# Interface edits in a minibinder for a DNA ligase BRCT domain

The target was the BRCT domain of DNA ligase from Rubrobacter xylanophilus. Its binding site combined loops rich in glycine, serine and threonine with a short stretch of strand and charged residues on neighbouring helices.

Target sequence: PEEGPLSGRRLVITGTLSRPRSEISDLIEGAGGTVTSSVSRNTDYLVAGENPGSKLERARELGVPVLDEEGLRRLLSGEERPG

Starting minibinder, 78 residues: MSEELLERLARRGYELFKRFAKRNDVEDAEPWDMEILAKQDPELREFVKEMKRILSKEERDRVYKRMYEFMMEEKARQ

Computed backbone of the complex, before any changes:
Amino acid sequence: PEEGPLSGRRLVITGTLSRPRSEISDLIEGAGGTVTSSVSRNTDYLVAGENPGSKLERARELGVPVLDEEGLRRLLSGEERPG
Amino acid sequence: MSEELLERLARRGYELFKRFAKRNDVEDAEPWDMEILAKQDPELREFVKEMKRILSKEERDRVYKRMYEFMMEEKARQ
Repeated sequence: PEEGPLSGRRLVITGTLSRPRSEISDLIEGAGGTVTSSVSRNTDYLVAGENPGSKLERARELGVPVLDEEGLRRLLSGEERPG
Repeated sequence: MSEELLERLARRGYELFKRFAKRNDVEDAEPWDMEILAKQDPELREFVKEMKRILSKEERDRVYKRMYEFMMEEKARQ
């Protein structure tokens, strides 16, 4: 599915979430988003769980918005747009 | 999946992951990114393919979690 609430959005995942990362990645892709492994200026959101690594630091440095799991859930459902 | 198999796969996976990260200067990648990175690297692709053949999605997540533990242990010894 190339269309959905995250169509055209680029997301990166870091840290430990309540669901497996592969499952979260599948949800994002199913909503039209793209999941990459590195944070860049083109990244729309960083999804951060517990014990995030250097991706959080890089996101802050580049001004990339950071979401928790609840924020991601809201984007996936189309309820709110944090950014 | 037995604990022995889990440990063996995690150790193998971590060695491949470290080599990939060093080769590509991708220091912020995490073990769970393995399936994303596999799209770009033949060694990772083959490993992920094998894991998908013999393990469920949930079991593969356990392997990645164990790899992360190795990563954190190594950092703690620095």

All structures and outcomes described here were computed predictions, not measurements. Each variant was made from the current lead, the best design up to that point, and compared with it. Edits were carried forward only where stated.

## D33I

Binder D33, in helix 2, formed salt bridges with target R21 and K55 and lay against S37. Replacing it with isoleucine gave a predicted loss. The binder could not be placed reliably, probably because a hydrocarbon side chain cannot balance these positive charges.

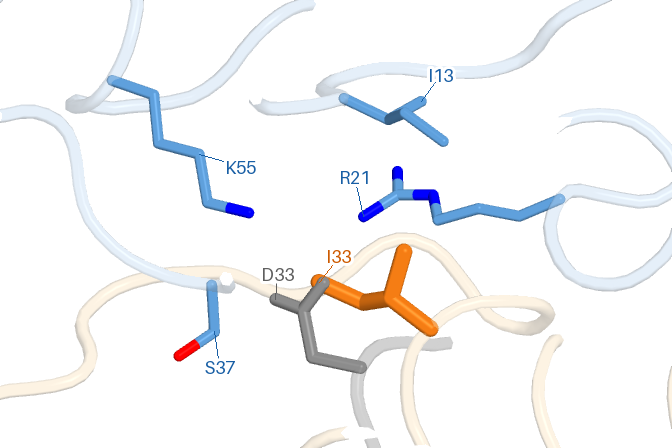
D33I overlaid on the earlier pose, with the old side chain gray, the new one orange and target R21, S37 and K55 blue. Dashes in these pictures mark polar contacts in a single prediction; only those that persist from model to model count as bonds in the text.

## E30Q and I36H

Binder loop residue E30 paired with target R21, hydrogen-bonded to T14 and the G15 backbone, and touched K55. Binder I36, in helix 2, contacted target V35. With glutamine and histidine in their places, the modelled interface deteriorated. No dependable binding mode emerged; removing the charge may have mattered, but the edits were not separated.

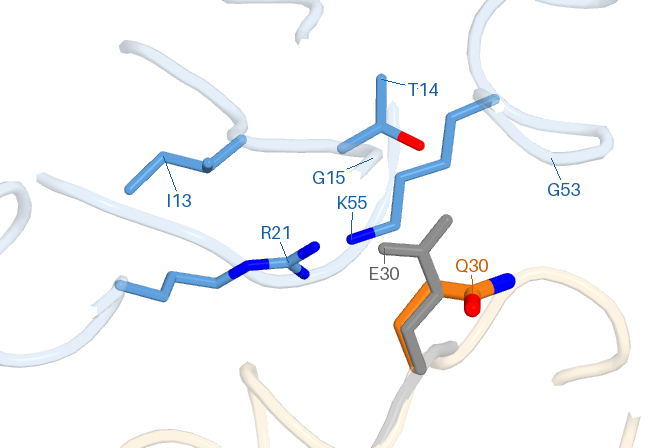
E30Q overlaid on the earlier pose, near target T14, G15, R21 and K55.

## I36L

Leucine replaced binder I36, which had rested on target V35. The result was a large predicted gain, and this variant became the current lead. L36 lay against target T36 and S37. In binder helix 4, K57 now touched target S22, D61 hydrogen-bonded to the target R21 backbone, and Y68 met target G15. Binder D33 lost its bridge to target R21, and binder L37 loosened from target S37. These scattered changes suggested that the differently branched side chain let the whole binder settle into a new position.

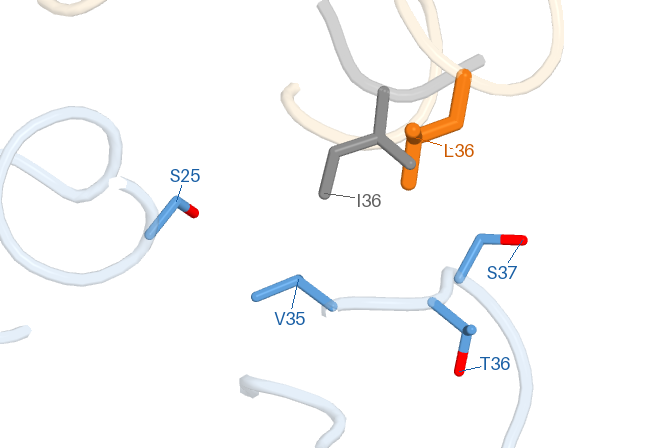
I36L beside target V35, T36 and S37.

## E30I and D61T

Isoleucine replaced binder E30, the partner of target T14, G15 and R21. Threonine replaced binder D61, which touched target P20 and hydrogen-bonded to the R21 and S22 backbone. Together they were predicted to destabilize the complex greatly. The binder's position became uncertain, plausibly because separate polar anchors were disturbed at once.

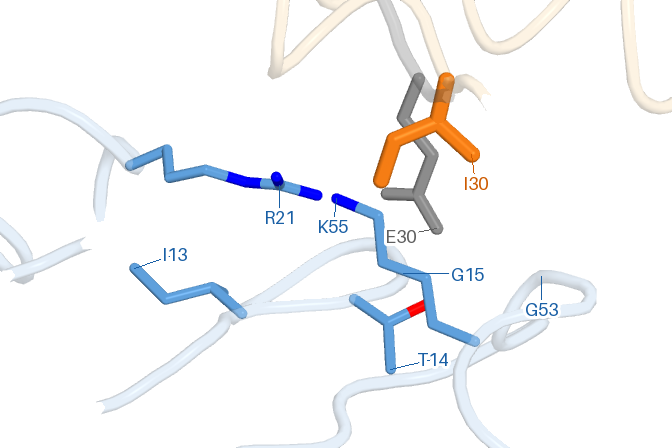
E30I overlaid on the earlier pose, near target T14, G15 and R21.

## W32Y and L36S

In binder helix 2, W32 lay against target R21 and L36 against target T36 and S37. Changing them to tyrosine and serine produced a predicted loss. Y32 kept the R21 contact, but S36 only grazed S37, suggesting that serine was too small. Binder M72 reached target N51, while binder D28, E30 and D33 each gave up some contact.

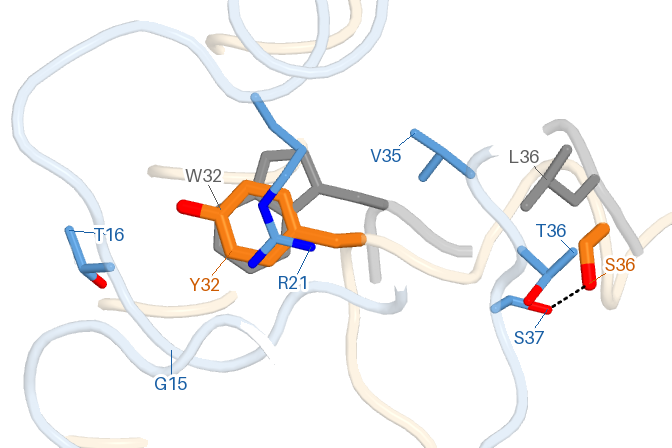
W32Y and L36S with target R21, T36 and S37.

## E30W

Binder E30, with its bonds to target T14, G15 and R21, was exchanged for tryptophan. The modelled interface deteriorated sharply, and no reliable arrangement was found. A bulky, uncharged ring probably could not substitute for a carboxylate in this polar niche.

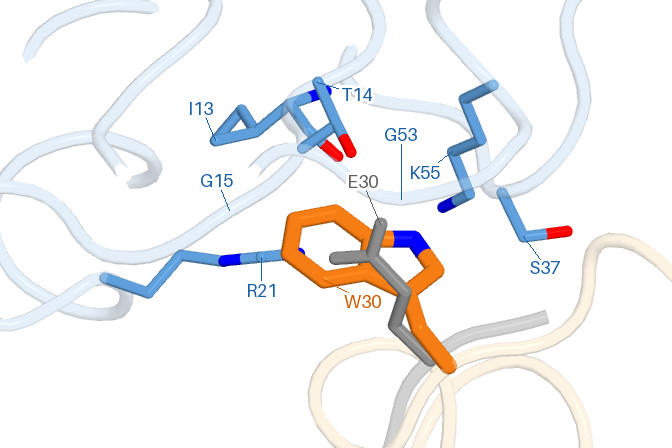
E30W overlaid on the earlier pose, near target T14, R21 and K55.

## L36H and D61Q

Histidine replaced binder L36, next to target T36 and S37, and glutamine replaced binder D61, which bonded to the target R21 and S22 backbone. A large predicted loss followed. The new contacts were too uncertain to read, so poorer packing, weaker backbone bonding or both could have been responsible.

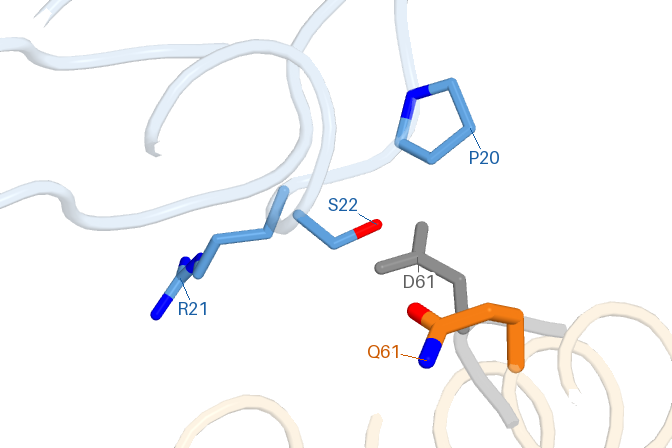
D61Q beside target P20, R21 and S22.

## E30Y and K57A

Binder E30, paired with target R21, became tyrosine. Binder K57, which touched target S22 and formed a salt bridge with D26, became alanine. The combination was predicted to destabilize the complex severely, leaving its geometry unresolved. As with E30W, losing the carboxylate was a likely cause, although alanine's share was unknown.

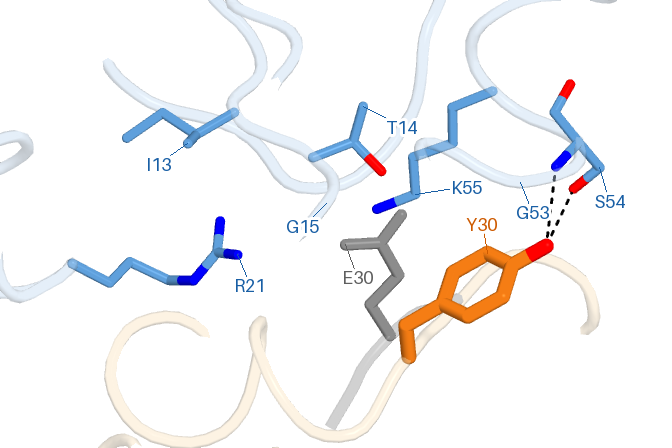
E30Y among target T14, G15, R21 and K55.

## D33L and L36T

Leucine replaced binder D33, which bridged to target K55 and touched S37, while threonine replaced binder L36 beside target T36 and S37. The predicted loss was large. No trustworthy placement remained, perhaps because helix 2 had given up both a charge pair and nonpolar packing.

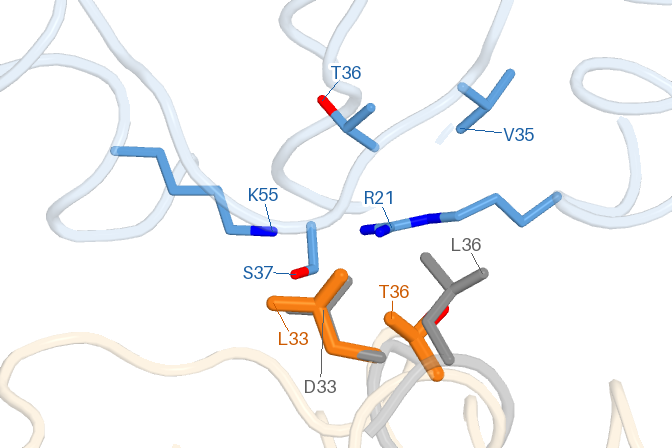
D33L and L36T overlaid on the earlier pose, near target T36, S37 and K55.

## L37K and D61E

Binder L37, in helix 2, only brushed target S37, whereas binder D61 engaged target P20 and the R21 and S22 backbone. With lysine and glutamate at these positions, the modelled interface deteriorated. K37 found no lasting partner, E61 kept the aspartate's contacts, and binder L36 lost target T36. The longer acid may have shifted the binder, but the contacts did not settle the cause.

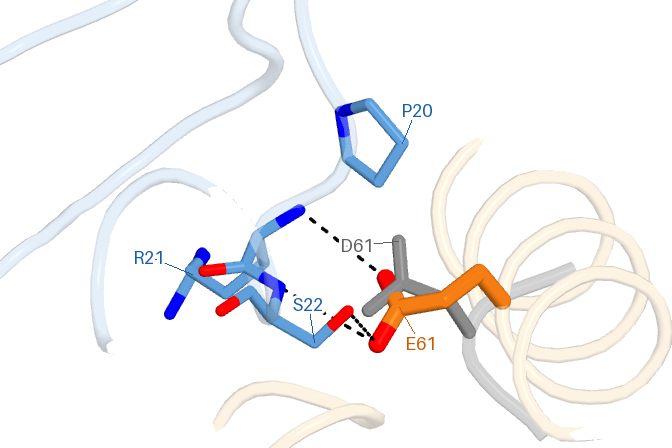
D61E beside target P20, R21 and S22.

## E30R and K57L

Binder E30 and K57, salt-bridged to target R21 and D26 respectively, became arginine and leucine. This brought a large predicted loss, with no well-defined complex. Arginine would probably be repelled by target R21 and K55, though its effect was not isolated.

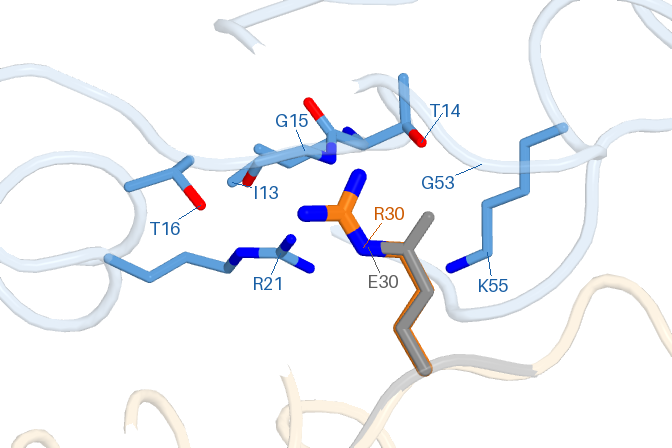
E30R overlaid on the earlier pose, near target T14, R21 and K55.

## E30H

Histidine alone replaced binder E30 at target T14, G15 and R21. The edit was predicted to destabilize the complex strongly, and the binder's orientation was left in doubt. Histidine can hydrogen-bond, but it apparently lacked the charge or reach needed here.

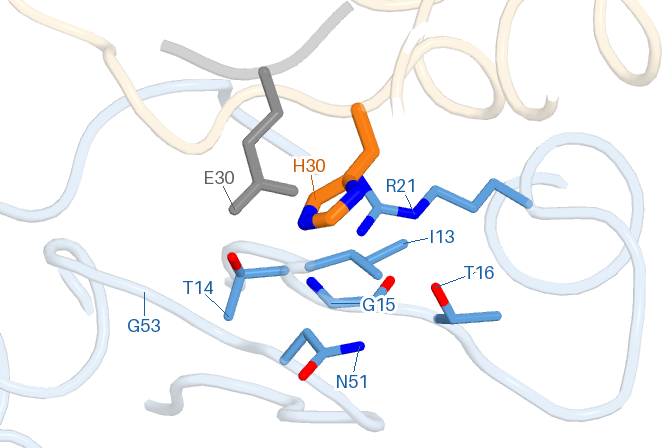
E30H among target T14, G15, T16 and R21.

## W32Y

Binder W32, lying against target R21, became tyrosine, this time with L36 retained. The modelled interface improved, and the variant became the current lead. Y32 kept R21, added packing against target G15 and T16, and hydrogen-bonded to T16; binder D33 regained its bridge to R21. The smaller, hydroxyl-bearing ring seemed to suit this polar loop, which pointed to L36S as the source of the earlier paired loss.

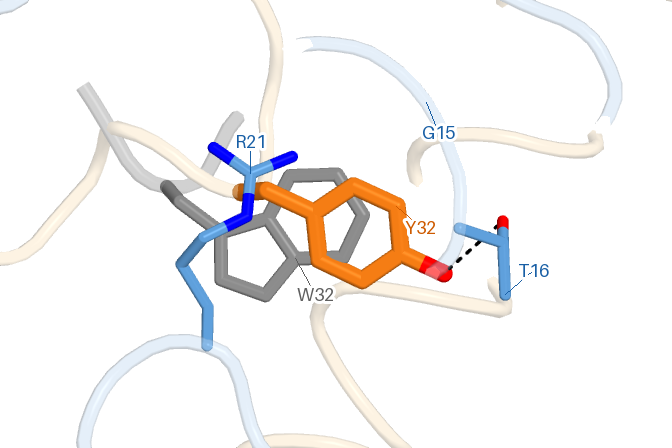
W32Y beside target G15, T16 and R21.

## L36I and E58R

Binder L36, on target T36 and S37, reverted to isoleucine. Binder E58, in helix 4 near the like-charged target E23, became arginine. The prediction was essentially unchanged, and neither edit was kept. I36 touched target V35, T36 and S37, while R58 only skimmed P20 and E23. Binder D61 shifted its hydrogen bonding from target R21 to S22, and binder D33 lost its R21 bridge. Either Y32 or relief of charge repulsion may have offset isoleucine's earlier disadvantage.

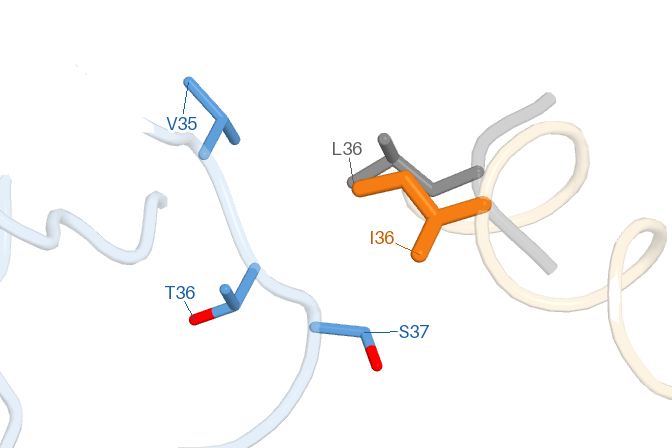
L36I beside target V35, T36 and S37.

## D61V

Valine replaced binder D61, which touched target P20 and hydrogen-bonded to the R21 backbone. The outcome was a predicted loss. V61 still met P20, but its side chain could not accept a hydrogen bond, the likely cost. Binder D28 gained target S38, binder K57 traded its bridge with target D26 for contact with E23, and binder D33 left target S37.

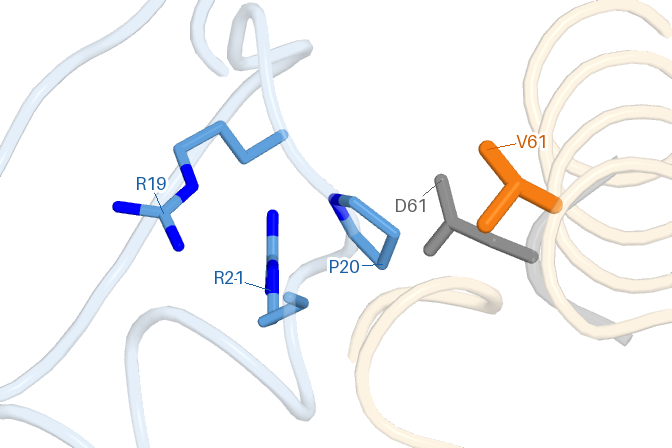
D61V beside target R19, P20 and R21.

## E58D and D61L

Binder E58, near target E23, was shortened to aspartate, and binder D61, at target P20 and the R21 backbone, became leucine. The modelled interface deteriorated markedly. D58 made no consistent contact, L61 scarcely reached P20, and binder K57 switched its bridge from target D26 to E23. Losing both packing and hydrogen bonding at position 61 probably contributed.

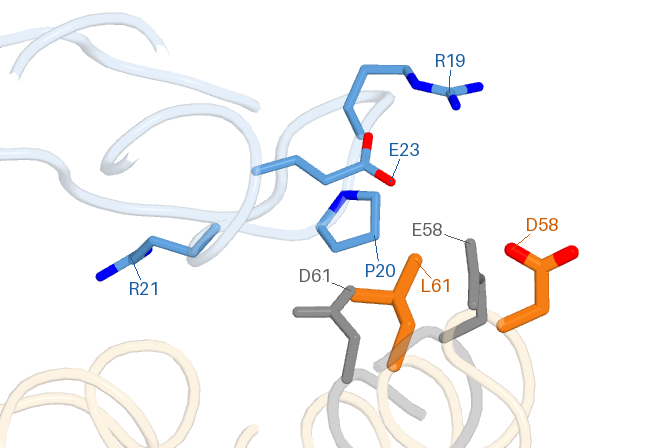
D61L and E58D with target P20, R21 and E23.

## Y68I

Binder Y68 rested on target G15 and hydrogen-bonded to the N51 and G53 backbone. Isoleucine there was predicted to destabilize the complex. I68 had no persistent partner, and binder E30 and D33 both lost their bridges to target R21. Tyrosine's reach and hydroxyl likely helped hold that neighbouring network in place.

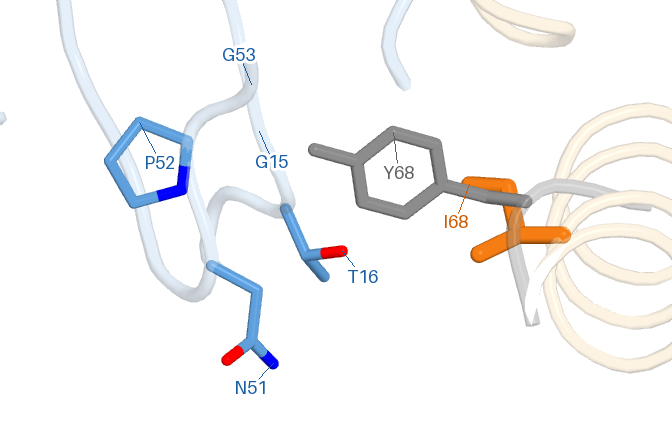
Y68I near target G15, N51 and G53.

## L37F and K57V

Phenylalanine replaced binder L37, in marginal contact with target S37, and valine replaced binder K57, salt-bridged to target D26. The pair was predicted to stabilize the complex, and the variant became the current lead. F37 lay against S37, and V57 against target P20. Added packing apparently outweighed the lost bridge, although neither edit could be credited alone.

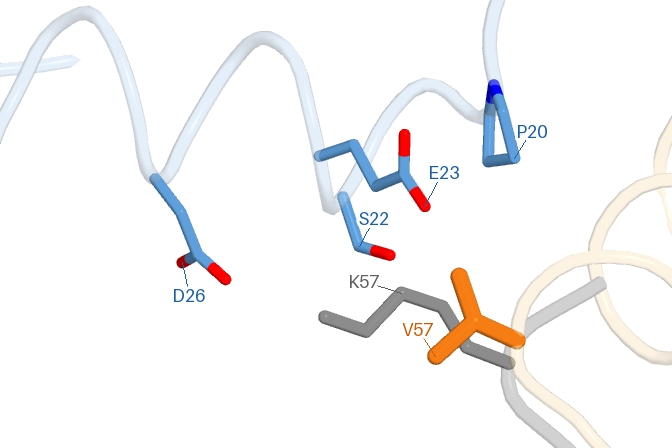
K57V near target P20, S22, E23 and D26.

## The design with W32Y, I36L, L37F and K57V

The best design carried these four edits. It showed a large predicted gain over the start, and its interface was modelled with confidence.

Final sequence: MSEELLERLARRGYELFKRFAKRNDVEDAEPYDMELFAKQDPELREFVKEMKRILSVEERDRVYKRMYEFMMEEKARQ

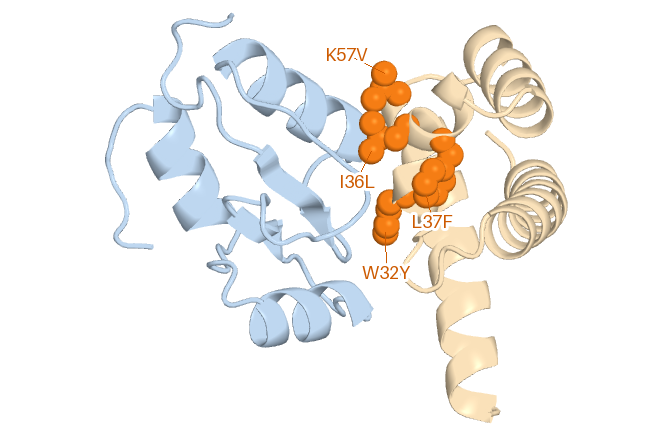
The final complex, with the target pale blue, the binder pale orange and the side chains changed from the start as orange spheres.

The predictions favored a binder with acidic side chains facing target R21 and K55: glutamate at position 30, also bonding to target T14 and G15, and aspartate at 33. Tyrosines suited binder positions 32 and 68, where they flanked target G15 and hydrogen-bonded to the surrounding loops. Aspartate was preferred at binder position 61, against the target backbone at the start of the R21 helix. Nonpolar packing completed the interface, with leucine at 36 on target T36 and S37 and, tested only together, phenylalanine at 37 and valine at 57.

The predictions disfavored every replacement tried for binder E30, aliphatic residues at 33, 61 or 68, and variants with polar residues at 36, although those always carried a second edit. The salt bridge to target D26 appeared dispensable.